# Fitting a nanobody to an acidic, aromatic face of CutA

How do you bind a surface where carboxylates lie among aromatic rings? The rings invite nonpolar cover, but the acids are costly to pull out of water unless they are given a polar partner. That is the problem posed by our site on CutA, the divalent-cation tolerance protein from Pleistophoridae.

Here is the target: MDFPIIIFTTFPNEKEADSILKTLLDKKLVACAQKTFQVESKYLWNGRVETDREVQTKMTTFHGYIPQIERVMSEMHSYDVYQFIVVKLDYVNEKYLKWMKEVIDSNKE

And here is the starting nanobody: QVQLVETGGGLVQPGGSLRLSCTASGFTFSSYSMTWYRQAPGKQRELVAVIKADGLIKNYTDSVRGRFTISRDNTKNMVYLQMNSLKPEDTAVYYCNVPRPRSWGQGTQVTVSS

Folding the sequences together gives this model.
Amino acid sequence: MDFPIIIFTTFPNEKEADSILKTLLDKKLVACAQKTFQVESKYLWNGRVETDREVQTKMTTFHGYIPQIERVMSEMHSYDVYQFIVVKLDYVNEKYLKWMKEVIDSNKE
Amino acid sequence: QVQLVETGGGLVQPGGSLRLSCTASGFTFSSYSMTWYRQAPGKQRELVAVIKADGLIKNYTDSVRGRFTISRDNTKNMVYLQMNSLKPEDTAVYYCNVPRPRSWGQGTQVTVSS
Repeated sequence: MDFPIIIFTTFPNEKEADSILKTLLDKKLVACAQKTFQVESKYLWNGRVETDREVQTKMTTFHGYIPQIERVMSEMHSYDVYQFIVVKLDYVNEKYLKWMKEVIDSNKE
Repeated sequence: QVQLVETGGGLVQPGGSLRLSCTASGFTFSSYSMTWYRQAPGKQRELVAVIKADGLIKNYTDSVRGRFTISRDNTKNMVYLQMNSLKPEDTAVYYCNVPRPRSWGQGTQVTVSS
């Protein structure tokens, strides 16, 4: 049941992204994350196209951690409706997958 | 159109208190999270506090935790920042903000000085 995933989300600025990523990494809920700053986001809101500059984050973890990650997101993310999109990973090379398991599971006992 | 108007800034001595207010209009206030940011001279604008739409979830930057309290009154379309135990390093322009769609107030100056 537990399998590797990537989670995509966006933040309004780097400081919020860094604060949330630090919390997720400190709690060992994600193995690693990458930030892309800045992305231009276009989205529909109340019938209009809105444009904002955001920070995009790619987080690598396992499916079983989604509830705990969403709890951190709901508490710390400043948006009411934030992006939280999960992609199931078809393949992860063996050494990297082993490292992911070791990092996340090392202090959960 | 979204309008955010901050009031309540001023000059205060170290250890003193101020209460900032933000009046919001032009949107359904009760459906949106609200934030306070501040910008000290020569510094980048930094997050101070967040309050979610229902008023139950609040978060603070570490330097103000325990001293500042964010609150909201959805019947009056108001967001507040109660600032206690003020320090010289709290001197900044304070901005009210809607995070998404992003909108800013004009700011109110807080100066903590003897």

Every structure and outcome here is a model's prediction, and none comes from an experiment. Numbering runs sequentially along each chain, without an antibody scheme. Mutations are always in the nanobody, and each step builds on the best design so far.

At the outset, the nanobody's CDR1 reaches target W45 and D80, and its CDR2 lies along target S74 to S78. CDR3 meets the rings of target Y43, W45 and Y79 and extends to target P12 and D52.

## The loops around target S78 and D80

We begin with S31D, at a CDR1 serine that only grazes target D80. The variant ranks about the same, and we keep the serine. The aspartate is just as peripheral, probably too far out for its charge to matter.

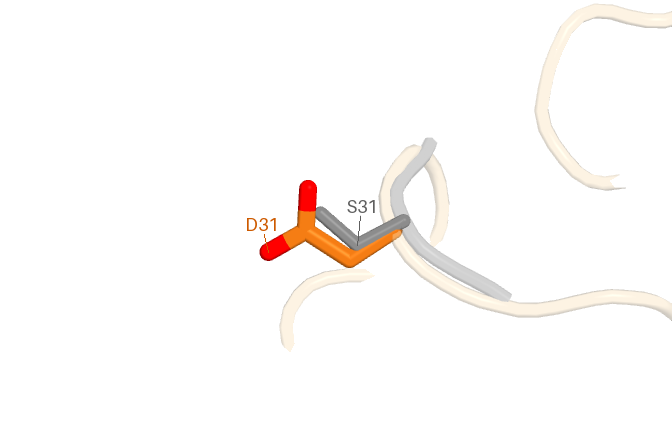
S31D, with no target residue near enough to draw; close-ups show old side chains in gray, new ones in orange and target residues in blue. Throughout, dashed lines are the polar contacts of just the one model drawn; only those that persist from model to model count as bonds in the text.

Next comes K58R+P99G. K58 in CDR2 has no lasting contact with the target, while P99 in CDR3 rests against target S78 and Y79. The pair ranks worse and is dropped. The model cannot place this variant with confidence. Glycine may loosen a loop that proline held in shape, though the mutations are not tested separately.

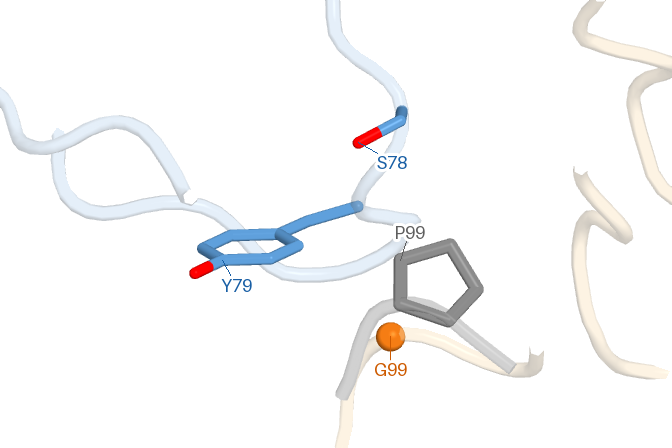
P99G, shown with target S78 and Y79.

V50F+N59R changes CDR2, where V50 sits against target S78 and N59 brushes target E75 and M76. This design is expected to be a stronger binder, and it becomes the best design so far. F50 spans target M76, H77 and S78, and R59 lies against M76. Elsewhere, the backbone of binder A53 gains a hydrogen bond to target D80, while binder R100 leaves target W45. The larger side chains plausibly cover surface that the smaller ones left open, but we cannot divide the credit.

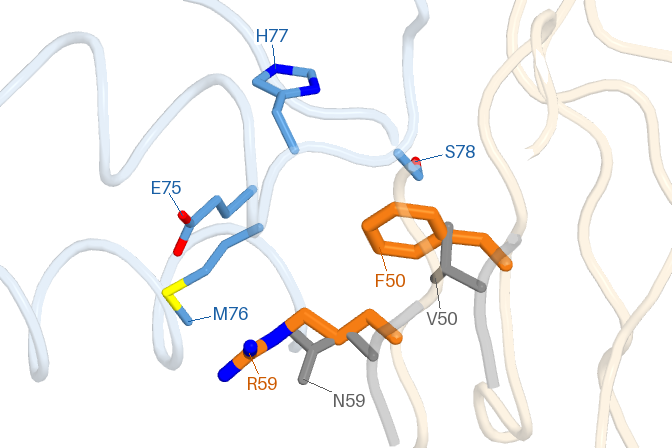
V50F+N59R, shown with target E75, M76, H77 and S78.

Now consider F50V+P99G, which removes the ring from target M76, H77 and S78 and the proline from beside target Y79. It ranks far worse, so both residues stay. No reliable pose emerges. Lost packing and a looser CDR3 could each contribute.

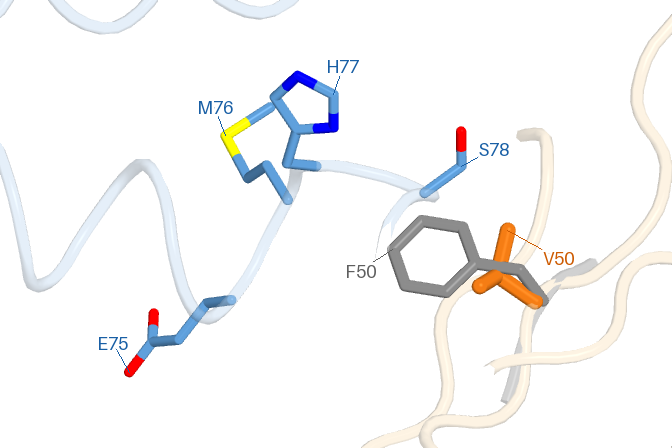
F50V, shown with target E75, M76, H77 and S78.

S33R replaces a CDR1 serine that hydrogen-bonds to the backbone of target S78 and D80. We expect a much weaker binder and discard it. The model finds no convincing placement. Arginine might seem a natural partner for an aspartate, but a position so near the target's backbone probably has no room for it.

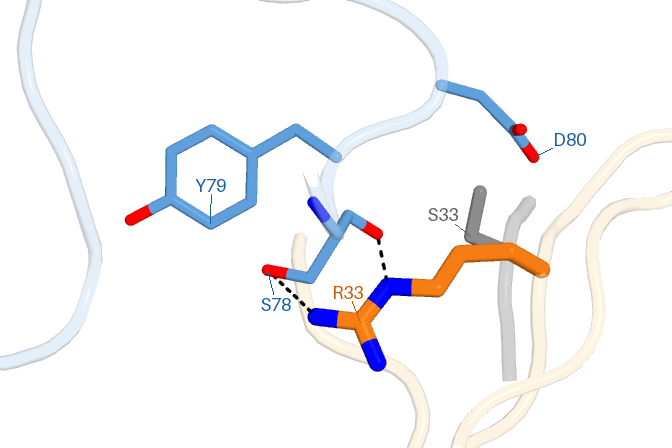
S33R, shown with target S78, Y79 and D80.

## CDR2 and the helix ending at target M76

The next step is K52R+A53H. Binder K52 hydrogen-bonds to the backbone of target S74, H77 and Y79, and A53 uses its own backbone to bond to target D80. The ranking is essentially unchanged, and neither mutation is kept. R52 finds no stable partner, but H53 bonds to D80, and binder R59 now bonds to the backbone of target E75 and M76. These gains may offset the lysine's lost bonds and other contacts shed by binder S33, F50 and I57.

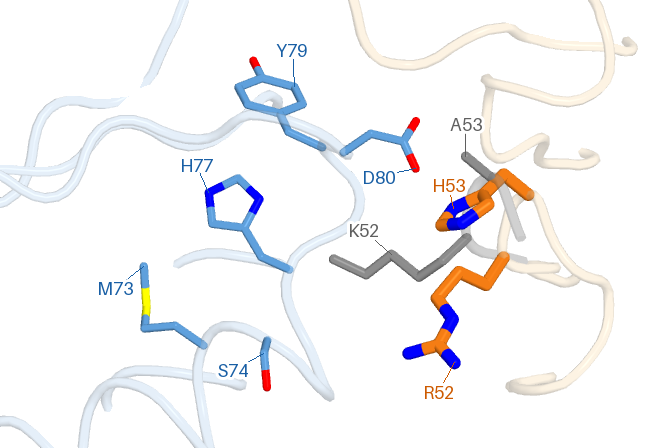
K52R+A53H, shown with target M73, S74, H77, Y79 and D80.

With R59D, we exchange the arginine lying on target M76 for a short acid. The expected result is a weaker binder, so arginine remains. D59 hardly reaches target E75 or M76. It likely gives up packing while bringing negative charge toward a glutamate.

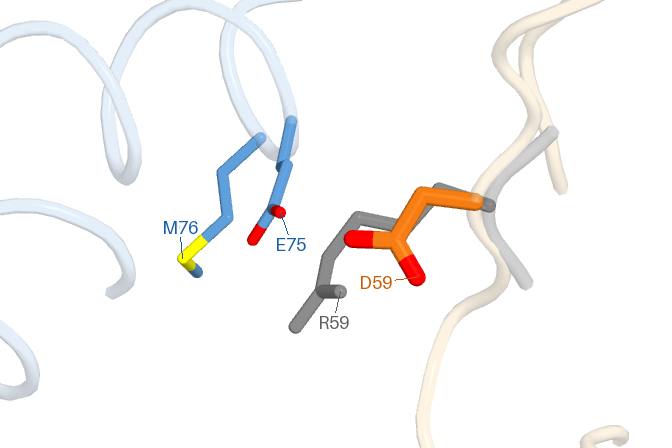
R59D, shown with target E75 and M76.

R59F puts an aromatic ring in place of that same arginine on target M76. It ranks level with the best design so far, which we retain. Phenylalanine also lies against the methionine, suggesting that this position needs reach and packing surface more than positive charge.

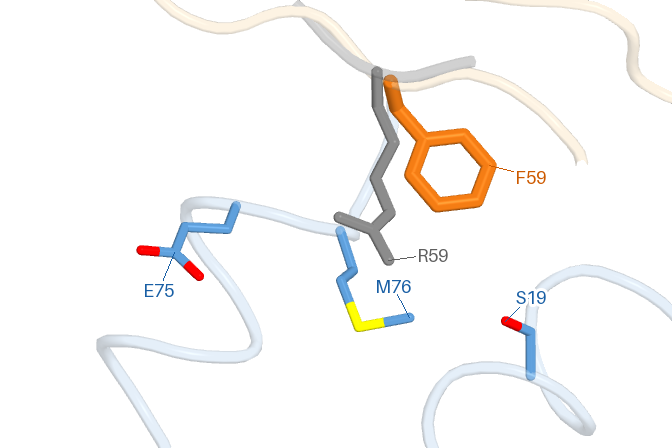
R59F, shown with target S19, E75 and M76.

## CDR3, CDR1 and the target's aromatic patch

In CDR3, R100W replaces an arginine that lies against target Y43 and Y79 and forms a salt bridge with target E54. The variant ranks better and is carried forward. W100 keeps both tyrosine contacts and adds target V81. Binder S33 now packs against target Y79, and binder R102 hydrogen-bonds to that tyrosine while losing its bond to the backbone of target P12. In this setting, broader nonpolar contact apparently outweighs the salt bridge.

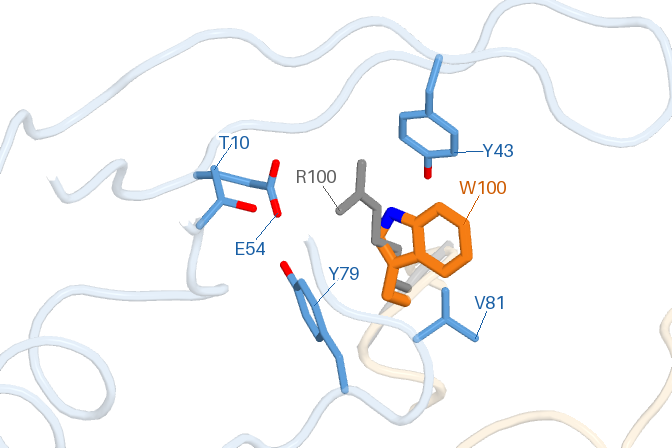
R100W, shown with target T10, Y43, E54, Y79 and V81.

Next door, P99E replaces the proline resting on target Y79. It is expected to be a far weaker binder and is set aside. There is no trustworthy pose to inspect. With these neighbors, the loop may tolerate poorly either the added flexibility or an acid facing an acidic surface.

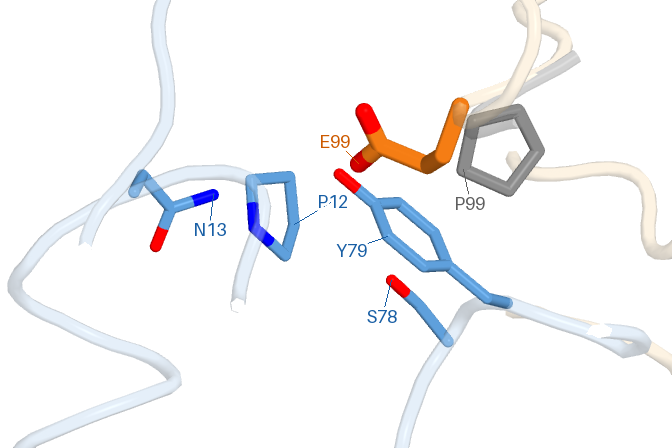
P99E, shown with target P12, N13, S78 and Y79.

S33A+T35V removes hydroxyl groups from CDR1. S33 bonds to the backbone of target S78 and D80 and packs against Y79 and D80, whereas T35 has no persistent contact. Together they rank better, giving us a new best design so far. A33 preserves the packing without the hydrogen bonds, and V35 just reaches target S78. Perhaps the hydroxyls did not repay the cost of leaving water, although either mutation could be responsible.

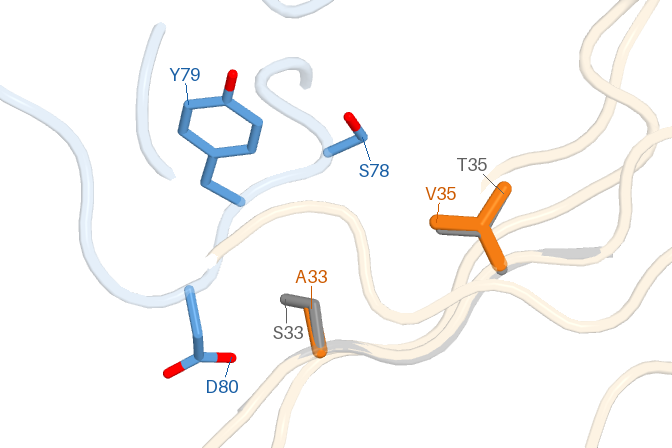
S33A+T35V, shown with target S78, Y79 and D80.

P101V alters the CDR3 proline that sits against target Y43 and W45. The ranking is far worse, and proline stays. The complex is no longer predicted with confidence. Valine is also nonpolar, so the likely loss is proline's particular shape, which constrains the backbone and fits well against aromatic faces.

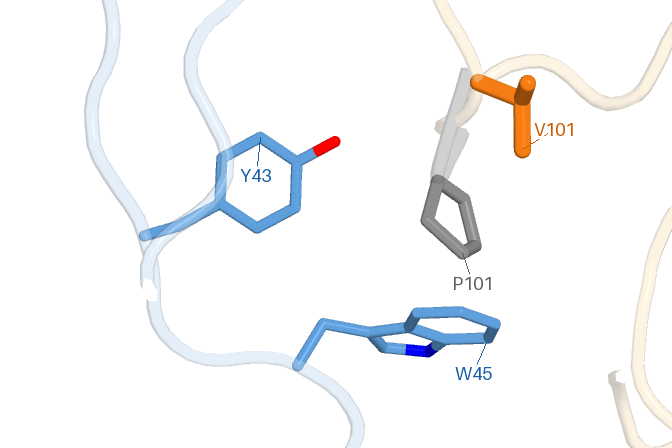
P101V laid onto the earlier design's pose, shown with target Y43 and W45.

Then we have V35T+A53L. V35 lightly touches target S78, and the backbone of A53 bonds to target D80. This variant is expected to be a much weaker binder, and we leave it behind. T35 loses the light contact, while L53 keeps the backbone bond and adds packing on D80. These small differences do not explain so large a drop. Covering a carboxylate with leucine could be costly, as could restoring the hydroxyl.

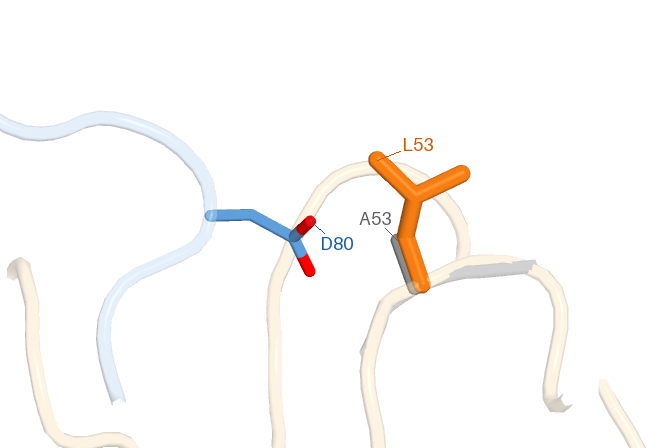
A53L, shown with target D80.

A33Y+R59K changes the alanine tucked against target Y79 and D80, along with the arginine on target M76. It too ranks far worse and is rejected. The model settles on no dependable pose. Crowding at position 33 would agree with what we saw for S33R, but the lysine's part is unknown.

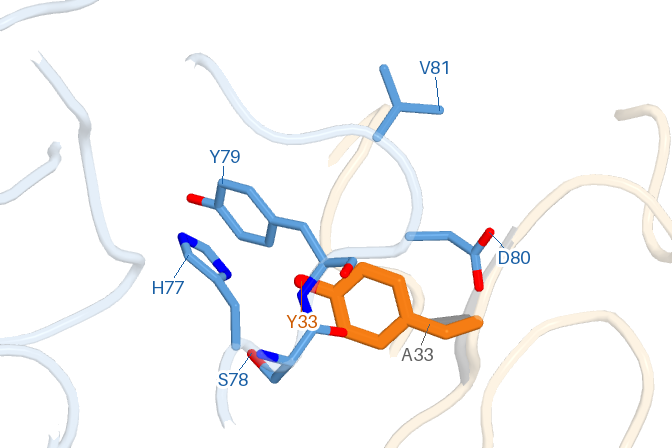
A33Y laid onto the earlier design's pose, shown with target H77, S78, Y79, D80 and V81.

## The loops among the target's acids

S31N+P99E combines a mutation at the serine grazing target D80 with one at the proline on target Y79. The design ranks worse and is not adopted. N31 stays marginal, near target D80 and V81, while E99 packs against target P12 and Y79. Binder R102 trades its bond to Y79 for one to the backbone of P12 and a salt bridge with target D52, and binder Y32 loses its bond to target W45. The glutamate can apparently fit, but the rearrangement seems to cost more than it returns.

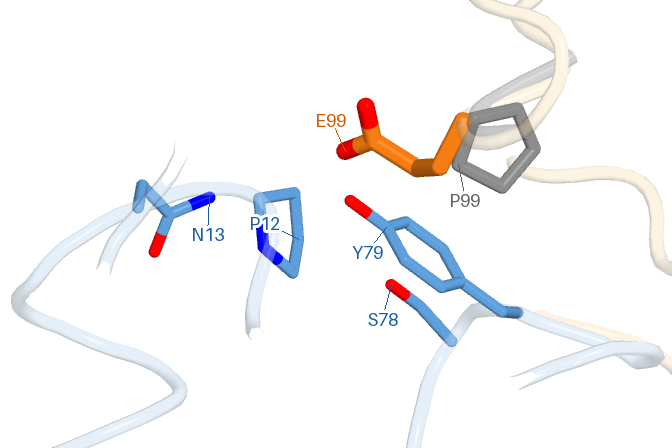
P99E, shown with target P12, N13, S78 and Y79.

Now take Y32K+P99E+W100R. Beforehand, Y32 hydrogen-bonds to target W45, P99 rests on target Y79, and W100 covers target Y43, Y79 and V81. We expect a stronger binder, and it takes over as the best design so far. K32 only skims target D80. E99 packs against target P12 and Y79, despite lying near the like charge of target D52, and R100 recovers the salt bridge to target E54. Binder P101 shifts from target Y43 toward E50, and binder R102 exchanges its bond to Y79 for backbone bonds with target P12 and D52.

Why should this work when P99E hurt before and tryptophan previously beat arginine? The added positive charges may balance the glutamate on this acidic surface. That is an inference, and the gain belongs to the combination.

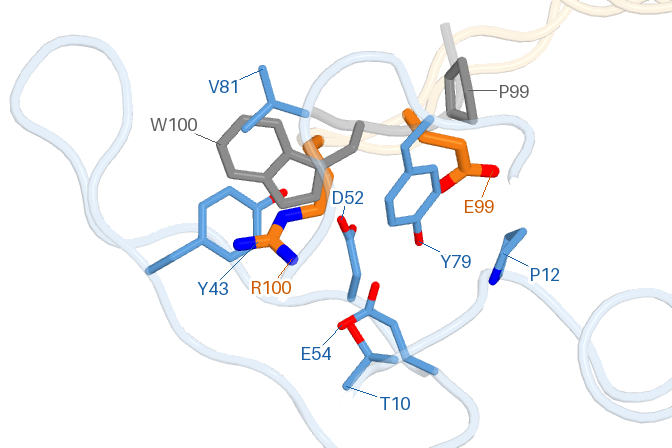
W100R and P99E, shown with target T10, P12, Y43, D52, E54, Y79 and V81.

A53K+R59Y returns us to CDR2, with its backbone bond from A53 to target D80 and its arginine on target M76. The result ranks worse, so we keep neither. K53 retains the bond and adds packing and a salt bridge with D80, and Y59 still lies on M76. However, binder V2 loses target W45, binder A33 loses target Y79, and binder R102 loses its backbone bond to target D52. The local gain may come at the expense of the wider fit.

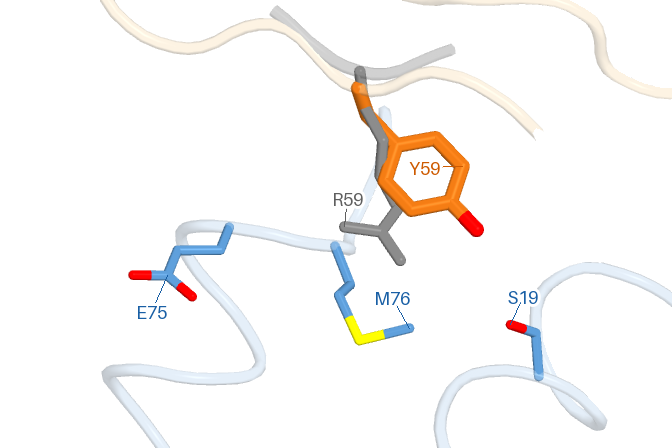
R59Y, shown with target S19, E75 and M76.

A33V+R100Y enlarges the alanine against target Y79 and D80 and replaces the arginine that lies on target Y43 and Y79 and pairs with E54. A far weaker binder is expected, and the pair is discarded. V33 adds contact with target S78, and Y100 keeps the tyrosines but offers E54 only a hydrogen bond. New salt bridges join binder K32 to target D80 and binder E46 to target K15, yet binder K52 and A53 lose their hold on D80. Valine may push this region apart, or E99 may miss its positive neighbor.

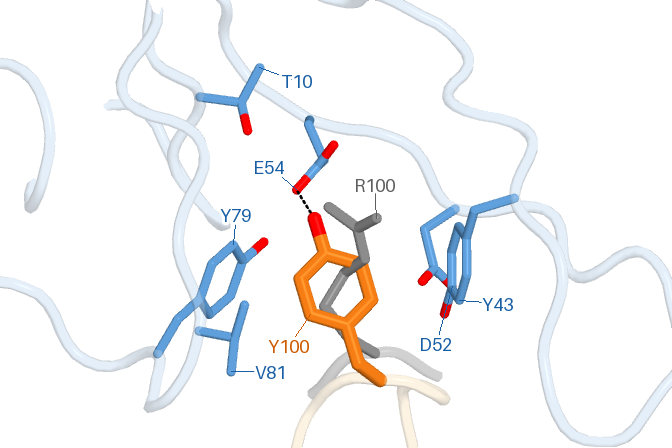
R100Y, shown with target T10, Y43, D52, E54, Y79 and V81.

## What this face of CutA asks for

The best design overall is the one produced by Y32K+P99E+W100R. Relative to the start, it carries Y32K+S33A+T35V+V50F+N59R+P99E, with arginine back at position 100. It ranks far better than the starting nanobody, and its interface is predicted with confidence.

Its sequence is: QVQLVETGGGLVQPGGSLRLSCTASGFTFSSKAMVWYRQAPGKQRELVAFIKADGLIKRYTDSVRGRFTISRDNTKNMVYLQMNSLKPEDTAVYYCNVERPRSWGQGTQVTVSS

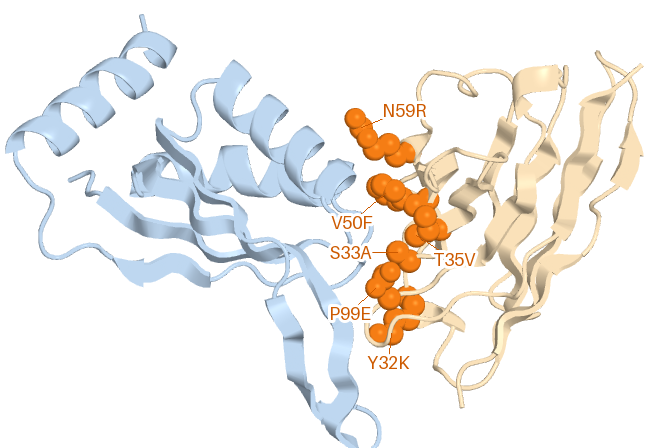
The whole final complex, with the target in pale blue, the nanobody in pale orange and side chains that differ from the start as orange spheres.

Along target M76 to S78, the predictions favor broad packing: phenylalanine at binder position 50, and arginine or phenylalanine at 59. Against target Y79 and D80, they favor a small residue at 33, best seen as alanine paired with V35. Binder K52 and A53 supply backbone-mediated hydrogen bonds, and no variant replacing them improves the ranking.

On the aromatic patch, the predictions favor proline at 101, which joins binder V2 and F27 on target W45. Position 100 suits a large side chain across target Y43 and Y79: tryptophan alongside P99, or arginine, reaching target E54, alongside K32 and E99. Binder R102 bonds to the target's backbone, and framework Y37 and Q44 bond to target N13 and K15, though none of these three is tested by mutation.

The predictions argue against bulk at 33, aspartate at 59 and valine at 101. Glycine at 99 appears only in losing pairs, and glutamate there succeeds only with K32 and R100. Above all, they favor judging a new contact by its effect on the whole interface, since several variants gain a salt bridge and still rank worse.